Editing a minibinder against a bacterial nitroreductase

The target is a bacterial oxygen-insensitive NAD(P)H nitroreductase, also called dihydropteridine reductase.

Target sequence: MDLLQALRTRYATKAYDAARRIPEETVKQLLEALRYSPSSVNAQPWHFIVADDEAGKQRMAKATPDSGSLAYNRSKILQASHVVALCARDELPASYLEEVLNREEQDGRYVDQAAREGFATARAGYVQQHVDAGDVAHWNQKQVYLAQGFLLLSAGLLGVDATPIEGFLPEVFSEEFGLKEKGLTPLVLVSLGFHSDKDANAKAPKSRLTSEVLFSKA

Starting binder sequence: GEEVDFEEARKELRKLMDQVGVKSDILLDILIQNFENIPPATVHELLSKMKQDQKFFIMYLAQQQTQ

The predicted pose of the binder on its target:
């Protein structure tokens, strides 16, 4: 699909066709969009939880109970083909940064051990500046929302409907998936699938501010 | 007694929307679709709260406007 066409036609789907499943190869491409998202100092301070069947979707839907003001989001979770929870790391401990360094070395980023050690020291210093500023969690959450952007656009390009959902109970979600003990914070759920013919939001025109408002020339 | 009269719900929602200056048939259809996908008891509870708390209704409306 053409980029501008995808940007203009994708929208926040509000009703899904539960009978339609995303092809396996298309799901793999969507997950690769998350994995290849850029992040500050390549810290990759995220974790993604994928619900690909009814049991997984029911676990996520506990955070959108069928009573109260968030109940309307429950069907978006249960009727979607897949749901991805985008979580941020609360911290960046040395053990996690070592995993990043090891993967970078395996992929050929370092010509020798001295280069590896130099990059390790630089990244650790950058992370320490955020620790000192007290904003590590906020900094990590910015990276996760960048990954959401990659996912939403990739879905549009692949002809998959998507819905970002902030309207869920994060404490209930965290308890269900043990996220507090893992040092993770759930930020947004993204439902993925194909819209129902009954989706009223498919008929609404998209609206964005004008270029004169949003852009200025340097 | 827990059934939802969706024609009456639509009239009530339209009245609430008029009170806050919102005229959108698409947004009304979205609200009705939300109510069709949740338990009848939850619909009655939400309608009652929307009538009693205008701020709650405005916030609920705003949450439906993601594009």
């Amino acid at each position: 699909m053409d980029l501008l066409q995808a940007l203009r036609t994708r929208y926040a789907t509000k009703a899904y066709d539960a009978a339609r499943r995303i092809p396996e190869e298309t799901v793999k491409q969507l997950l690769e969009a998350l994995r290849y998202s850029p992040s500050s100092v390549n810290a990759q301070p995220w974790h993604f939880i994928v619900a690909d069947d009814e049991a997984g979707k029911q676990r996520m839907a506990k955070a959108t109970p069928d009573s109260g003001s968030l109940a309307y989001n429950r069907s978006k979770i249960l009727q979607a083909s897949h749901v991805v929870a985008l979580c941020a790391r609360d911290e960046l401990p040395a053990s996690y940064l070592e995993e990043v360094l090891n993967r970078e070395e395996q992929d050929g980023r370092y010509v020798d051990q001295a280069a590896r050690e130099g990059f390790a020291t630089a990244r650790a210093g950058y992370v320490q500046q955020h620790v000192d500023a007290g904003d590590v969690a906020h900094w990590n959450q910015k990276q996760v929302y960048l990954a959401q952007g990659f996912l939403l656009l990739s879905a549009g390009l692949l002809g998959v409907d998507a819905t970002p959902i902030e309207g869920f109970l994060p404490e209930v979600f965290s308890e269900e998936f043990g996220l507090k003990e893992k040092g993770l914070t759930p930020l947004v759920l993204v439902s993925l699938g194909f819209h129902s013919d009954k989706d009223a939001n498919a008929k609404a025109p998209k609206s964005r501010l004008t270029s004169e408002v949003l852009f200025s020339k340097a | 007694g827990e059934e939802v009269d969706f024609e009456e719900a639509r009239k009530e929602l339209r009245k609430l929307m008029d009170q806050v200056g919102v005229k959108s048939d698409i947004l009304l259809d979205i609200l009705i679709q939300n109510f069709e996908n949740i338990p009848p008891a939850t619909v009655h509870e939400l309608l009652s709260k929307m009538k009693q708390d205008q701020k709650f209704f405005i916030m609920y409306l705003a949450q439906q406007q993601t594009q």

All structures and binding effects here are computational predictions, not experimental measurements.

What happens on changing the binder's tyrosine 60 to methionine? This helix 4 residue rests against the target's Tyr72. Result: the variant is less likely to bind, by the model, so the starting design remains the baseline. Met60 still reaches Tyr72, but a flexible chain may suit that ring less well than another ring does.

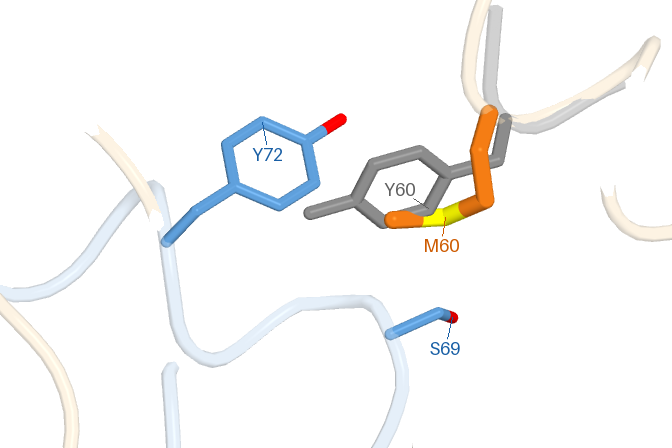
Tyrosine 60 to methionine near the target's Ser69 and Tyr72, with the old side chain gray, the new one orange and target residues blue. Here and below, any dashes link polar atoms that lie close in one sampled model; the text goes by what most predictions agree on, which may be fewer bonds.

What about aspartate 29 to asparagine, asparagine 34 to glutamine and glutamine 64 to phenylalanine? In helix 2, Asp29 grazes the target's Ala200 and Asn34 meets its Tyr72. Gln64, in helix 4, also meets Tyr72 and hydrogen-bonds through its backbone to the target's Lys14. Result: the variant falls far behind in the prediction. It has no reliable placement, and the cause cannot be assigned to one edit.

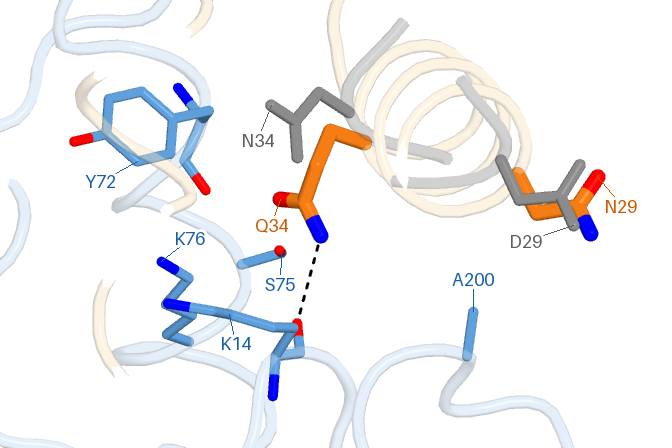
Asparagine 34 to glutamine and aspartate 29 to asparagine, with the target's Lys14, Tyr72, Lys76 and Ala200.

How does asparagine 34 to aspartate fare, given that Asn34 lies against the target's Tyr72? Result: the prediction is essentially unchanged, and the baseline stays. Asp34 keeps that contact and forms a salt bridge with the target's Lys76. Losses elsewhere, including binder Thr66's backbone hydrogen bond to the target's Asn201, may offset the gain.

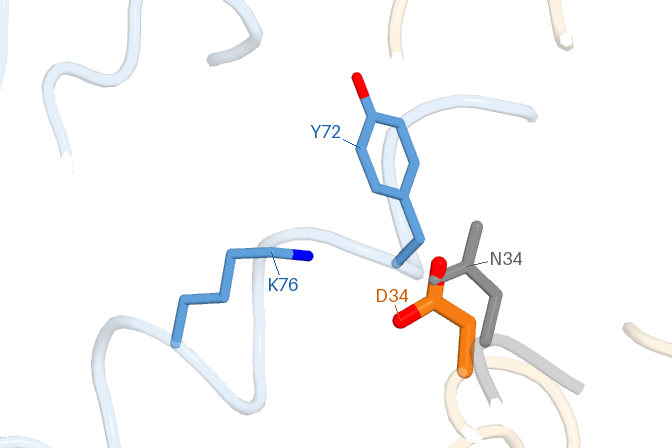
Asparagine 34 to aspartate beside the target's Tyr72 and Lys76.

What follows from isoleucine 26 to valine, glutamine 33 to arginine and glutamate 45 to glutamine? Along helix 2, Ile26 touches the target's Lys203 and Ala204, and Gln33 hydrogen-bonds to its Lys198 backbone. Glu45, in helix 3, brushes the target's Gly68. Result: the set is computed to be strongly unfavorable, with no dependable bound structure. Arginine near a target lysine could be repulsive, but that edit is not isolated.

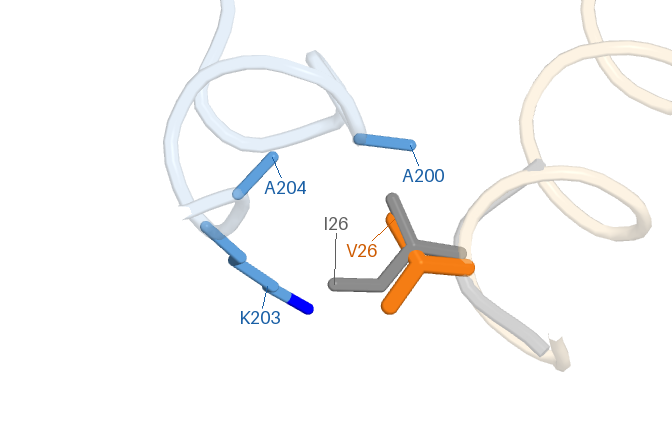
Isoleucine 26 to valine, overlaid on the baseline's pose, with the target's Ala200, Lys203 and Ala204.

And isoleucine 30 to glutamine, asparagine 34 to valine and tyrosine 60 to leucine? Ile30, in helix 2, sits against the target's Lys14 and Asn201, while the other two meet its Tyr72. Result: by the model, binding is far less likely, and the binder's position is uncertain. Altering Tyr72's partners on both helices may be too disruptive, though Gln30 could also be responsible.

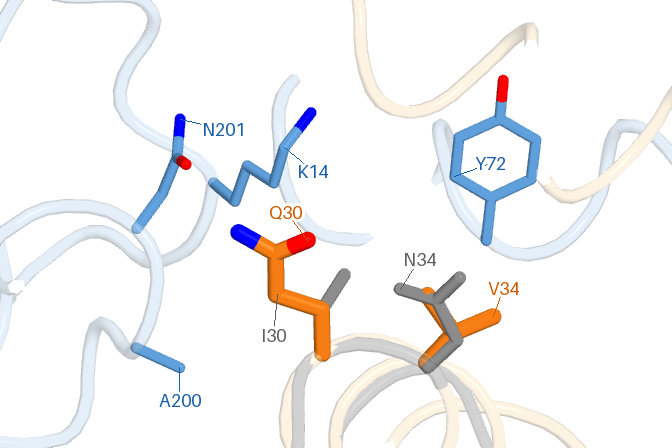
Isoleucine 30 to glutamine and asparagine 34 to valine, overlaid on the baseline's pose, with the target's Lys14, Tyr72, Ala200 and Asn201.

What does tyrosine 60 to tryptophan do where the binder's ring meets the target's Tyr72? Result: it comes out behind in the prediction. Trp60 only skims the target's Ser69 and Tyr72. With methionine also trailing, the position seems to favor tyrosine's particular shape over bulk or aromaticity alone.

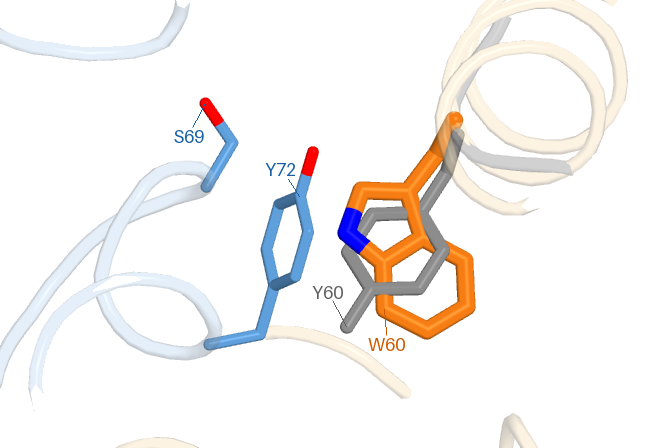
Tyrosine 60 to tryptophan near the target's Ser69 and Tyr72.

What about glutamine 33 to histidine, replacing the residue that hydrogen-bonds to the target's Lys198 backbone? Result: the edit is computed to be favorable, and this variant becomes the baseline. His33 gives up the hydrogen bond and nestles against the target's Ala15 and Lys198, while binder Ile26 picks up the target's Ala200. A compact ring may fit this loop surface better than a flexible amide.

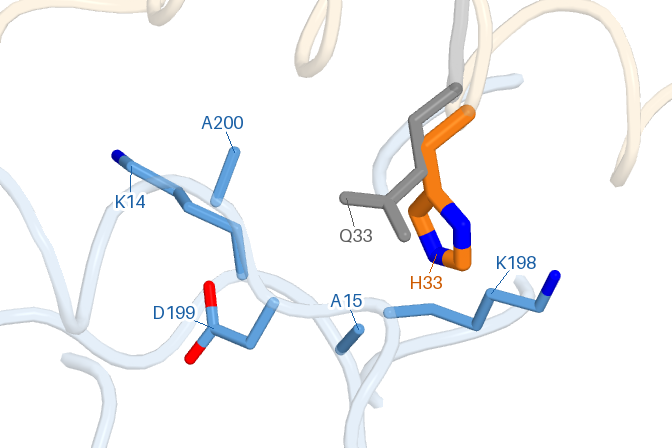
Glutamine 33 to histidine among the target's Lys14, Ala15, Lys198, Asp199 and Ala200.

How do asparagine 37 to tryptophan, tyrosine 60 to arginine and glutamine 67 to asparagine fare together? Asn37, in helix 2, touches the target's Ser75, and Tyr60 its Tyr72. The terminal Gln67 hydrogen-bonds to the target's Ala12, Ser207 and Arg208. Result: the prediction puts the variant far behind, without a trustworthy pose. Shortening residue 67 could strain its hydrogen bonds, but either other edit might be the cause.

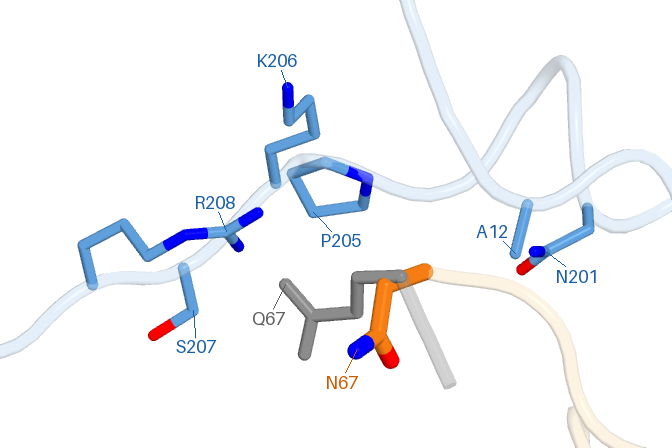
Glutamine 67 to asparagine, overlaid on the baseline's pose, with the target's Ala12, Ser207 and Arg208.

What does glutamine 64 to valine do? Gln64 leans on the target's Tyr72 and makes a backbone hydrogen bond to its Lys14. Result: the model rates binding as less likely. Val64 keeps both interactions, while binder Thr66 trades contact with the target's Ala12 for a hydrogen bond to Lys14. These shifts do not clearly explain the drop.

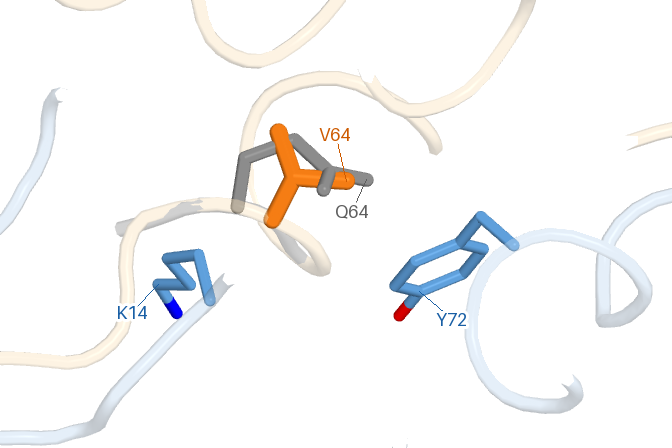
Glutamine 64 to valine beside the target's Lys14 and Tyr72.

What if asparagine 34 to aspartate and glutamine 64 to valine are joined by glutamine 65 to tyrosine? Asn34 and Gln64 both meet the target's Tyr72, while Gln65, in the binder's tail, has no lasting target contact. Result: the variant comes out ahead in the prediction, and all three edits enter the baseline. Asp34 pairs with the target's Lys76, and Tyr65 lightly touches its Asn201 and Ala204. Binder Ile30 regains the target's Lys14, and Ile38 reaches Tyr72. Neither Asp34 nor Val64 helped alone and Tyr65 is untested alone, so the credit belongs to the combination.

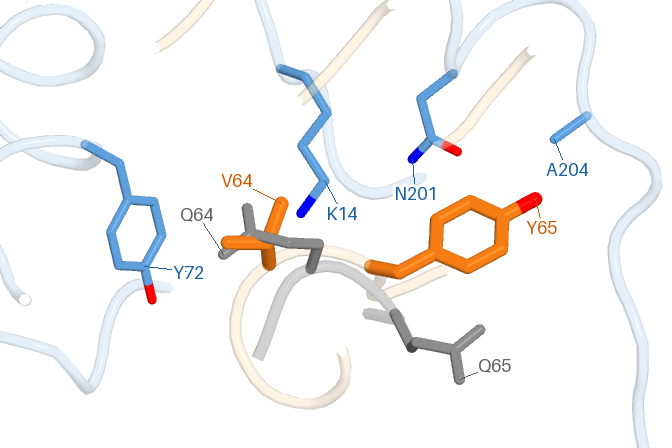
Glutamine 64 to valine and glutamine 65 to tyrosine, with the target's Lys14, Tyr72, Asn201 and Ala204.

How about phenylalanine 56 to leucine, where helix 4 covers the target's Ser69? Result: this edit is computed to be unfavorable. Leu56 has no consistent contact with the target, probably because it lacks the ring's reach.

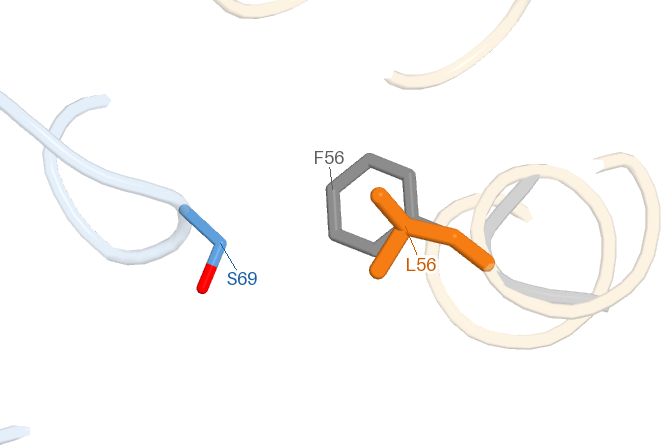
Phenylalanine 56 to leucine near the target's Ser69.

What comes of isoleucine 26 to proline? Ile26 now lies against the target's Ala200 and Ala204. Result: the variant is much less likely to bind, by the model. Pro26 retains only Ala204. Proline offers less nonpolar surface and lacks a backbone NH, so it may also distort helix 2.

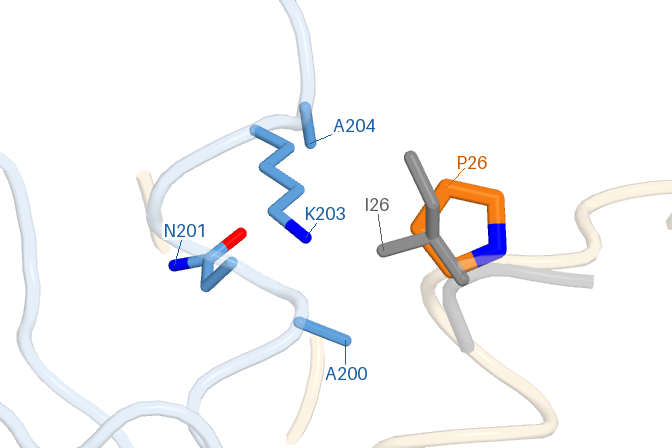
Isoleucine 26 to proline, with the target's Ala200, Asn201, Lys203 and Ala204.

What about histidine 33 to tryptophan, aspartate 34 to threonine and threonine 66 to tryptophan? His33 touches the target's Ala15 and Lys198, Asp34 its Tyr72 and Lys76, and Thr66 hydrogen-bonds to its Lys14 and Asn201. Result: the variant lands far behind in the prediction, with no convincing binding arrangement. Added bulk and the removal of polar partners for the target's lysines are plausible causes, but cannot be separated.

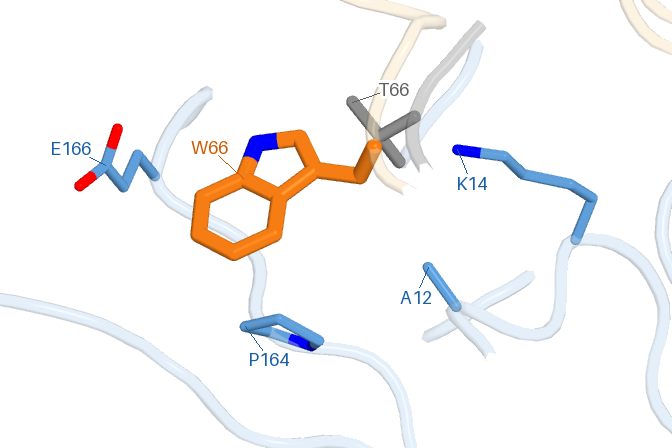
Threonine 66 to tryptophan, with the target's Ala12, Lys14, Pro164 and Glu166.

Where do isoleucine 38 to leucine, threonine 42 to asparagine and tyrosine 60 to valine lead? Ile38, in a loop, contacts the target's Ala71 and Tyr72, and Tyr60 also meets Tyr72. Thr42, in helix 3, hydrogen-bonds to the target's Asp66 backbone and touches its Ser67. Result: the combination is computed to be highly unfavorable. Asn42 adds hydrogen bonding to Asp66 but loses Ser67, and neither Leu38 nor Val60 holds on to Tyr72. Uncovering that ring may outweigh the polar gain.

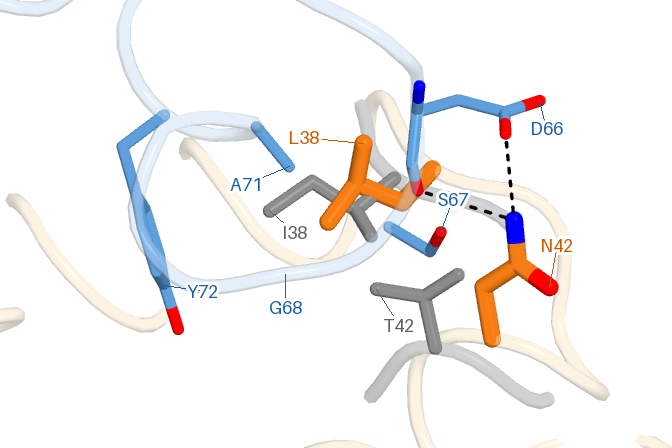
Threonine 42 to asparagine and isoleucine 38 to leucine, with the target's Asp66, Ser67, Ala71 and Tyr72.

What does isoleucine 58 to lysine do, at a helix 4 position with no regular target contact? Result: binding is more likely, by the model, and the edit is kept. Lys58 also stays clear of the target, though binder Ile26 regains the target's Lys203. The contacts do not really explain the gain; lysine may simply suit a spot away from the interface.

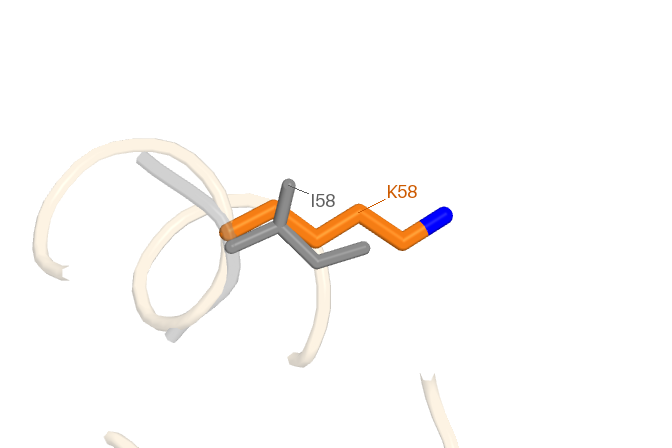
Isoleucine 58 to lysine, with no target residue near enough to draw.

This last baseline, carrying His33, Asp34, Lys58, Val64 and Tyr65, is the best overall. It comes out far ahead of the start in the prediction, with a confidently modelled interface.

Final binder sequence: GEEVDFEEARKELRKLMDQVGVKSDILLDILIHDFENIPPATVHELLSKMKQDQKFFKMYLAQVYTQ

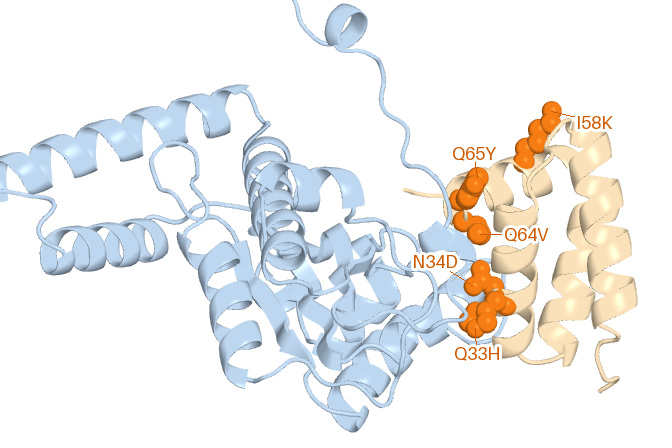
The final complex, with the target pale blue, the binder pale orange and changed side chains as orange spheres.

The predictions favor a binder that surrounds the target's Tyr72, using Tyr60, Ile38, Val64 and Asp34, with the aspartate also pairing with the target's Lys76. Asp34 and Val64 are favored only as a package with Tyr65. Helix 2 does well with isoleucine at 26 against the target's Ala200, Lys203 and Ala204, and histidine at 33 against its Ala15 and Lys198. Position 56 prefers phenylalanine over the target's Ser69, and position 58 prefers lysine to isoleucine.

The modelled interface also relies on nonpolar Ile30 and on hydrogen bonds from Asn37, Thr42, Thr66 and Gln67, though none was edited alone. The edits to avoid, by the model, are proline at 26, leucine at 56, and methionine or tryptophan at 60. Replacing several contact residues at once is usually computed to be costly.